The site on this SWIB/MDM2 domain-containing protein from Sphingomonadales posed a problem of mixed chemistry. Aromatic and aliphatic side chains lay among charged residues and polar loops, so a binder had to cover nonpolar surface without leaving nearby polar groups buried and unpaired.

The target sequence was: MAKQVKVDKTNPDAVHQQIEVSPELAAVVGEGPMARGEVVSKIWDYIRKHKLQAEDDGREIEPDETLAKVVGDKRLSMFQMTAKVNAHIRSPGQEGGGKR

The starting design, an 87-residue minibinder, was: SEEEEEEIDEDIDWYIRRLKLMEDDMEEYGKENGKEREVRRMIRIFRRLRKAFERVKRIRDLELKKRRLKRVLAKLKELYELMFILQ

Predicted starting complex, target first:
Amino acid sequence: MAKQVKVDKTNPDAVHQQIEVSPELAAVVGEGPMARGEVVSKIWDYIRKHKLQAEDDGREIEPDETLAKVVGDKRLSMFQMTAKVNAHIRSPGQEGGGKR
Amino acid sequence: SEEEEEEIDEDIDWYIRRLKLMEDDMEEYGKENGKEREVRRMIRIFRRLRKAFERVKRIRDLELKKRRLKRVLAKLKELYELMFILQ
């Protein structure tokens, strides 16, 4: 068995895979591990709590200082935010990033 | 309780507005980038989920409402997972 996909003994469902979060993302969503869906849910909780939706266009987010460390300080769409957040998530059992 | 139901309904209203805005954002993206076909499936999922939230809001039995809300929220988290994968 040279190559193994190691499956945690408690998590057979890939949709609910627990993932790690960067320190910057943890300041918004809390420490991992958690599923990606939970990361997004907690980001929206943060946005709602801190009223970060733009008043003139609810489709856009105006990051505060904390969220900006994850998504940048420029105003962005909800769709664009998900892409930025992805850079702060790492799957367990795989090395993160483009190190080669 | 009446306070709990009111909090649930406020949350549901927020989710409905959020999903509509996400749907509009996706639709605009597809039009602007000539990718209407690619985003169409996601838009259908947003619409079905928004309608599911609307149905939960109409439930008067608090315990049933909570159970259905939990199921719809689980589907919302699955939609969030899909957004990561398709980005």

The binder's first helix ran past target Trp44, Arg59 and Phe79, while its third lay against target Arg36, Val40 and Thr82. All structures and binding outcomes here were computed, not measured.

## Round 1: R18Y

In our computational screen, R18Y was predicted to weaken binding relative to the starting design. Arg18, in the binder's first helix, had rested against target Trp44, Gln53 and Met78 and hydrogen-bonded to Gln53. The variant could not be placed reliably, so a poor fit for the rigid ring was only an inference. Arginine was retained.

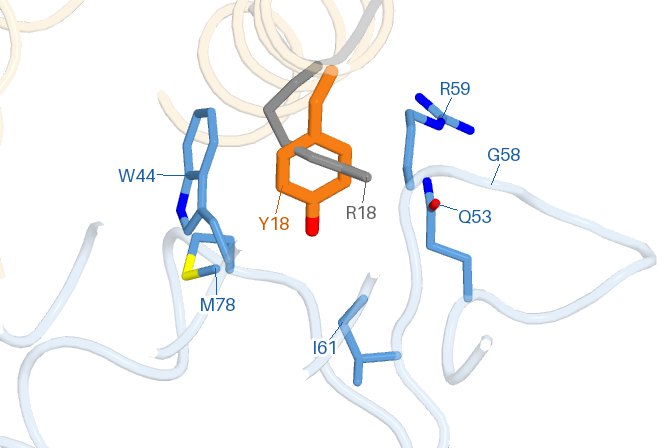
R18Y is shown near target Trp44, Gln53 and Met78, with the old side chain gray, the new one orange and target residues blue. Here and below, any dashes link polar atoms that lie close in one sampled model; the text follows the consensus of the predictions, so the two can differ.

## Round 2: E28K

Once E28K was introduced, the binder was modelled as neither tighter nor weaker. Reversing this first-helix charge removed a salt bridge to target Arg59 and left the lysine without a stable partner, suggesting that the ion pair contributed little. The mutation was not kept.

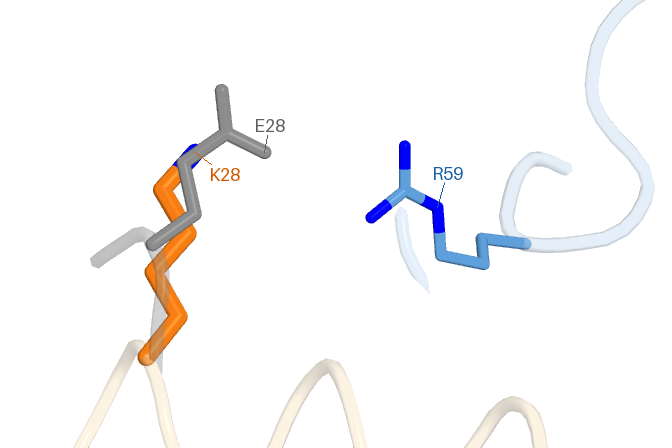
E28K is shown beside target Arg59.

## Round 3: M83Y

The predicted effect of M83Y, judged against the running best, was neutral. Met83, in the binder's third helix, had only grazed target Thr82, whereas tyrosine lay against both Thr82 and Phe79. The added contact brought no evident benefit, and methionine stayed.

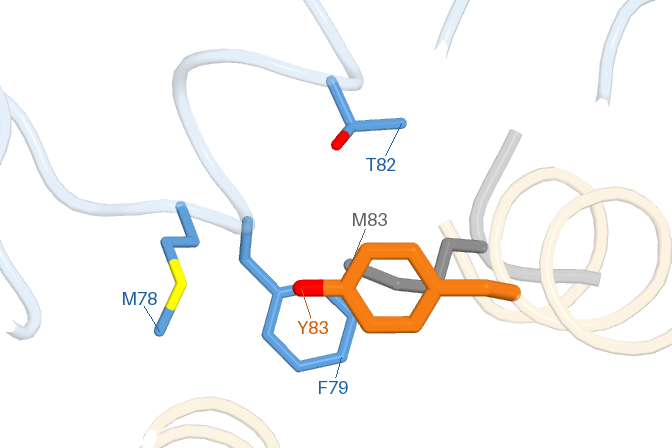
M83Y is shown with target Met78, Phe79 and Thr82.

## Round 4: L21Q

L21Q gave a design that was, by prediction, probably indistinguishable from the running best. The first-helix leucine had covered target Gly58 and Arg59; glutamine still touched Arg59 and hydrogen-bonded to its backbone. Although further hydrogen bonds appeared nearby, they may only have repaid the cost of removing water from polar groups. The starting design remained the running best.

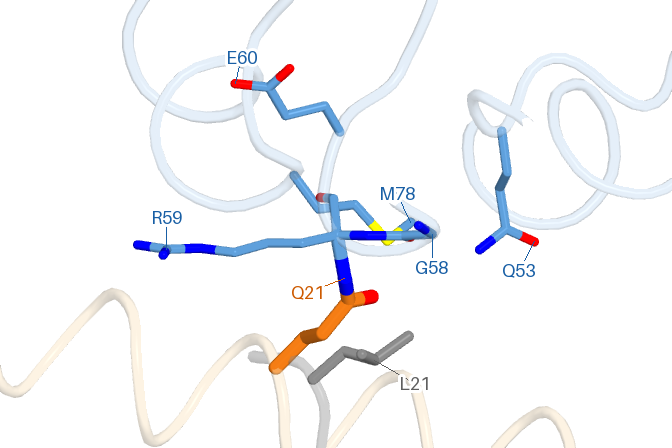
L21Q is shown beside target Gly58 and Arg59.

## Round 5: Y80L and M83L

Together, Y80L and M83L were predicted to strengthen binding. In the binder's third helix, Leu80 kept the tyrosine's contacts with target Val40, Ser41 and Trp44, while Leu83 settled against target Phe79 and Thr82. Binder Trp14 also gained a hydrogen bond to target Gln53, and binder Tyr15 reached target Trp44. Compact aliphatic side chains may have suited this largely nonpolar surface, but neither mutation was tested alone. Both were carried forward.

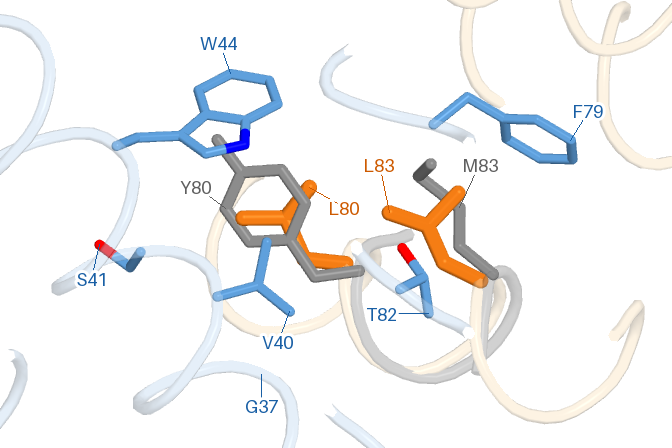
Y80L and M83L are shown with target Val40, Ser41, Trp44, Phe79 and Thr82.

## Round 6: E78A

With E78A in place, predicted binding became neither tighter nor weaker. The third-helix glutamate had only brushed target His16, and alanine made no lasting contact, as expected of a peripheral position. Binder Lys77 gained a salt bridge to target Glu38, but the mutation was not adopted.

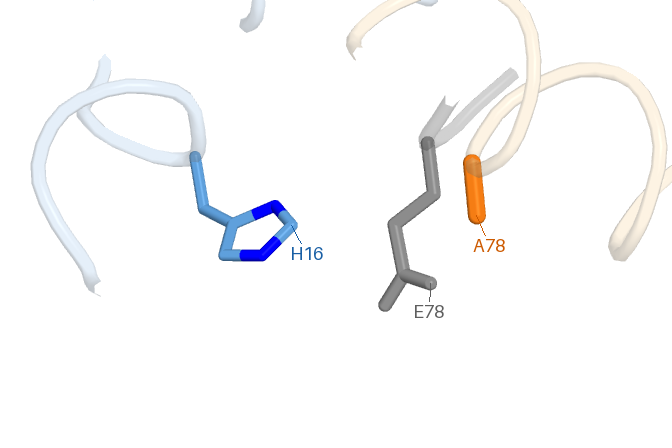
E78A is shown near target His16.

## Round 7: R18F

The computed effect of R18F was a large reduction in binding. In the running best, binder Arg18 touched target Trp44 and Met78 and hydrogen-bonded to the backbone of target Gly58. Phenylalanine offered neither that hydrogen bond nor arginine's flexibility, a plausible explanation that the uncertain model of the variant could not confirm. It was discarded.

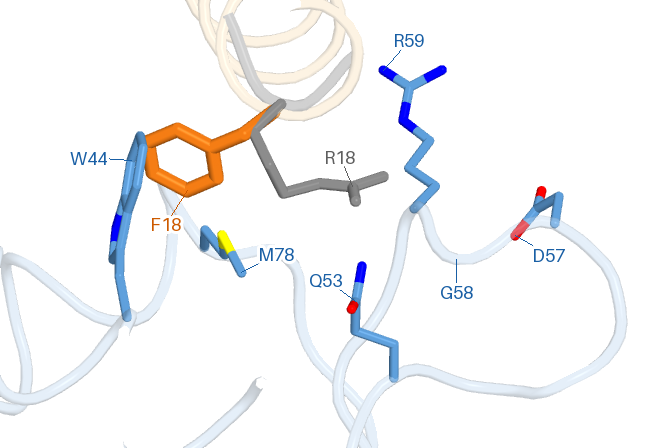
R18F is shown laid onto the earlier design's pose, near target Trp44, Gln53, Gly58 and Met78.

## Round 8: D25W and M26F

The design carrying D25W and M26F was flagged by prediction as probably far looser than the running best. In the binder's first helix, Asp25 had formed a salt bridge with target Arg59 and a hydrogen bond with target Ser77, and both original residues had touched target Phe79. No dependable arrangement emerged for the variant. Lost polar bonds, crowding by the rings, or both may have been responsible, and neither mutation was kept.

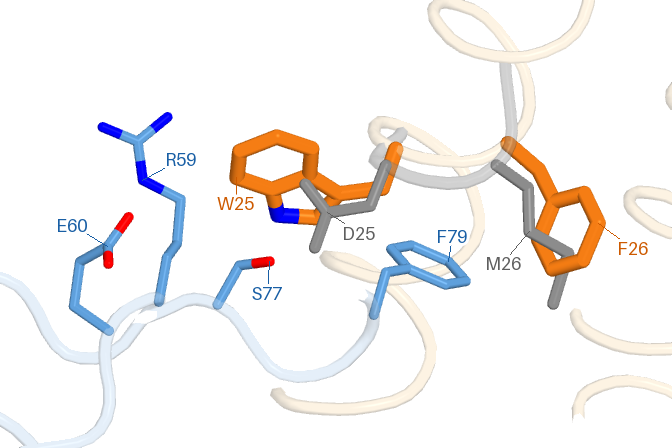
D25W and M26F are shown with target Arg59, Ser77 and Phe79.

## Round 9: R18N and E81Q

In our screen, R18N with E81Q was predicted to strengthen binding. Binder Asn18 stayed against target Trp44 and hydrogen-bonded to Gln53, giving up arginine's contacts with target Met78 and Gly58. In the third helix, binder Gln81 kept target Arg36 and exchanged Gly37 for Val15. Elsewhere, binder Trp14 lost its hold on target Gln53. Neutral amides may have been cheaper to bury than charges, although the individual contributions could not be separated. The pair entered the running best.

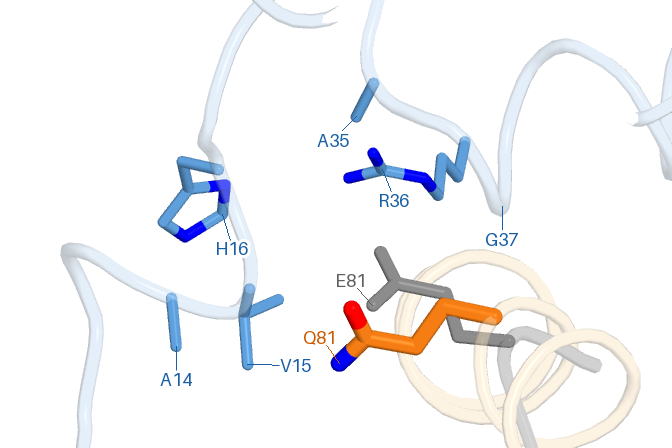
E81Q is shown with target Val15, His16, Arg36 and Gly37.

## Round 10: L21Y

Once L21Y was introduced, the design became a tighter predicted binder. Like leucine, tyrosine lay on the target loop at Gly58 and Arg59, where a flat ring may have covered the backbone and arginine side chain more fully. Binder Trp14 also recovered its hydrogen bond to target Gln53, and binder Met22 gained contact with target Met78 and Phe79, though some other contacts lapsed. The tyrosine was carried forward.

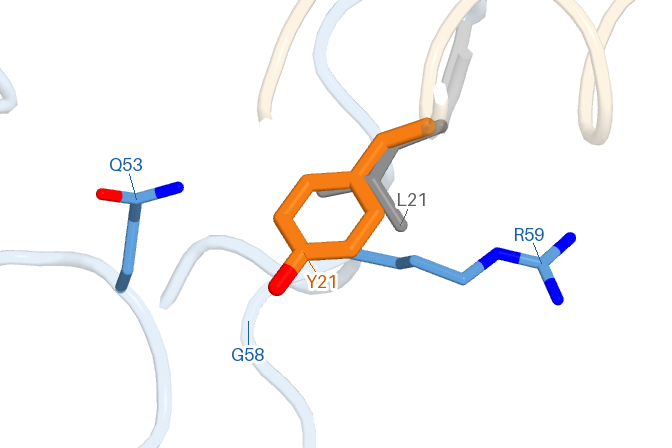
L21Y is shown with target Gln53, Gly58 and Arg59.

## Round 11: N18Y

Judged against the running best, N18Y caused a large reduction in predicted binding. Tyrosine touched target Trp44, Gln53 and Met78, and replaced asparagine's hydrogen bond to Gln53 with one to the backbone of target Gly58. Binder Trp14 lost contact with target Met78, perhaps displaced by the ring, but the contacts alone did not explain so large a loss. Asparagine stayed.

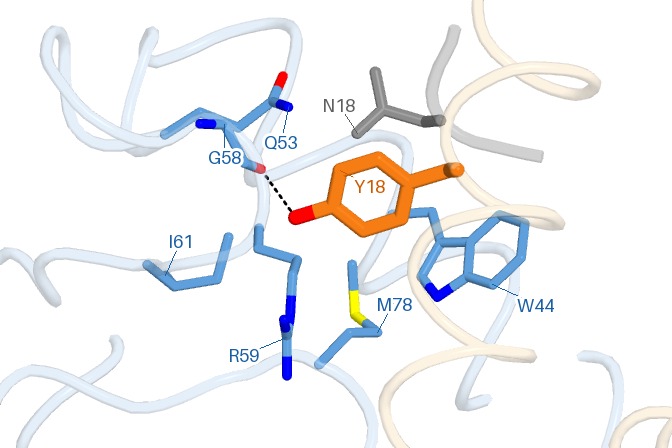
N18Y is shown with target Trp44, Gln53, Gly58 and Met78.

## Round 12: E10I

The E10I variant was probably indistinguishable from the running best in computed binding. Glutamate and isoleucine alike only skimmed target Arg48, suggesting that this first-helix position lay too far out for its chemistry to matter much. The mutation was set aside.

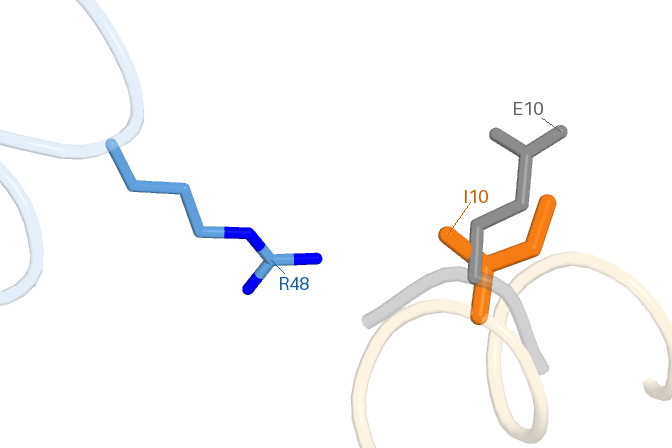
E10I is shown near target Arg48.

## Round 13: M22L

M22L was predicted to strengthen binding. The first-helix methionine had touched target Trp44, Met78 and Phe79, whereas leucine kept only the aromatic partners; binder Leu80 also regained target Ser41. A shorter, branched side chain may have fitted against the rings with less loss of conformational freedom. This design became the running best.

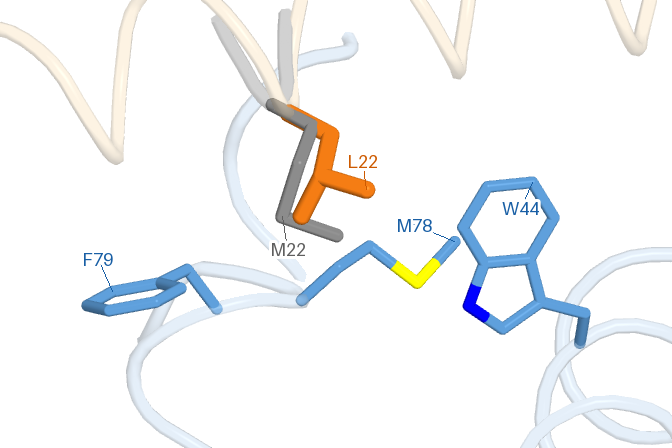
M22L is shown with target Trp44, Met78 and Phe79.

## Round 14: L22F

With L22F introduced, the design became a weaker binder in the prediction. Phenylalanine reached target Met78 as well as Trp44 and Phe79, but binder Trp14, Asn18 and Phe84 lost packing against target Gln53, Trp44 and Val85, respectively. The larger ring may have pushed the surfaces apart, and leucine was retained.

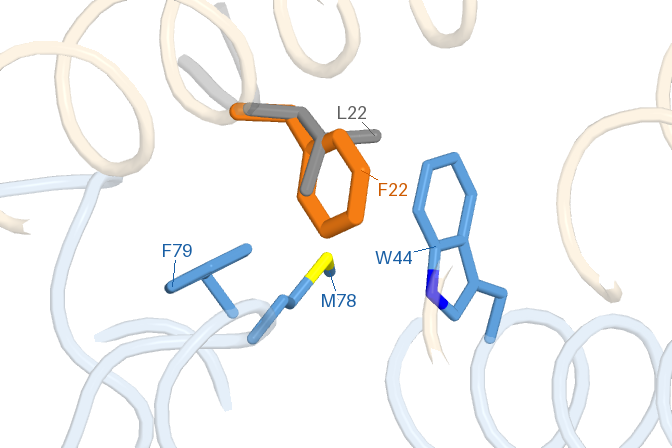
L22F is shown with target Trp44, Met78 and Phe79.

## Round 15: N18H

The modelled effect of N18H on binding was a large reduction. Histidine preserved the hydrogen bond to target Gln53 and the contact with Trp44, and added packing against target Gln53 and Met78, so the contacts offered no explanation. Together with the tyrosine and phenylalanine variants, the result suggested that binder position 18 accommodated rings poorly, even polar ones. The mutation was rejected.

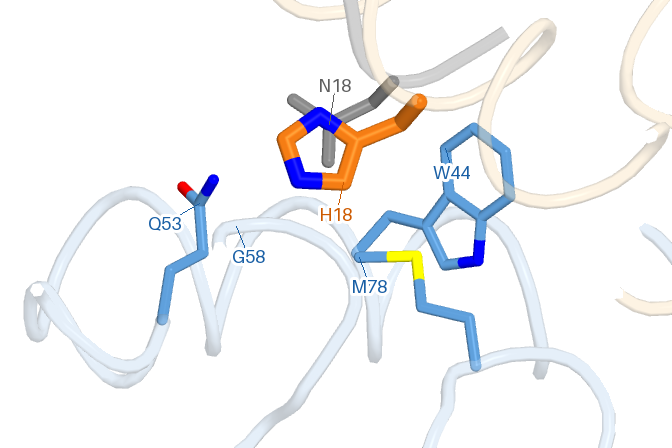
N18H is shown with target Trp44, Gln53, Gly58 and Met78.

## Round 16: K77R and L80H

K77R with L80H was flagged as probably indistinguishable from the running best in predicted binding. In the binder's third helix, Lys77 had rested on target Glu38 and Ser41, which arginine touched only lightly. Binder His80 kept leucine's contacts with target Val40, Ser41 and Trp44 and added Gly37. The mutations may each have been neutral or may have offset one another, and neither was kept.

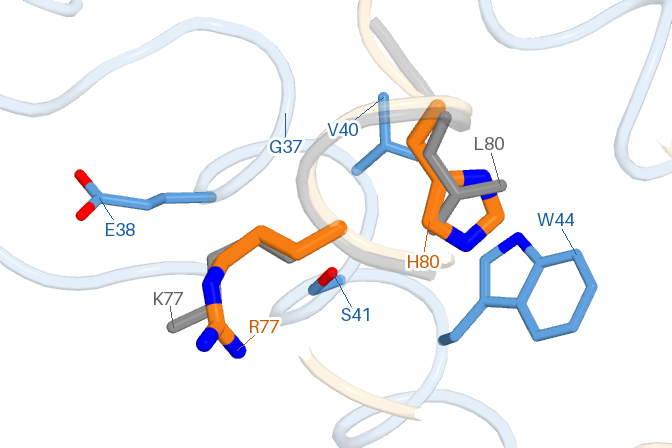
K77R and L80H are shown with target Gly37, Glu38, Val40, Ser41 and Trp44.

## What the predictions favored

The best design overall came from round 13 and combined R18N, L21Y, M22L, Y80L, E81Q and M83L. It was predicted to bind far better than the starting design, and its interface was modelled with confidence.

Its sequence was: SEEEEEEIDEDIDWYIRNLKYLEDDMEEYGKENGKEREVRRMIRIFRRLRKAFERVKRIRDLELKKRRLKRVLAKLKELLQLLFILQ

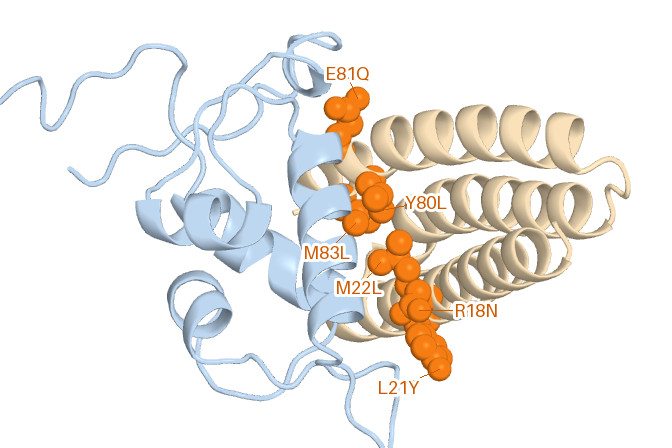
The whole final complex is shown with the target pale blue, the binder pale orange and the side chains that differ from the start as orange spheres.

The predictions favored medium-sized aliphatic side chains over the target's Val40, Trp44 and Phe79, with leucine at binder position 22 and, as a pair, at 80 and 83. They favored tyrosine at binder position 21, over the target's Gly58 and Arg59. Amides were favored, again as a pair, at binder positions 18 and 81, which in the final model hydrogen-bonded to target Gln53 and His16, respectively. Binder Trp14 and Phe84 provided broad packing and binder Asp11 paired with target Arg48, although these were never varied.

The predictions disfavored rings at binder position 18 most consistently, along with phenylalanine at 22 and the joint replacement of Asp25 and Met26 by aromatics, which removed the acidic partner of target Arg59 and Ser77. The mutations tried at binder positions 10, 28 and 78 mattered little. Touching more target residues was not in itself rewarded, and predicted binding appeared to depend more on how well each side chain's shape suited its space.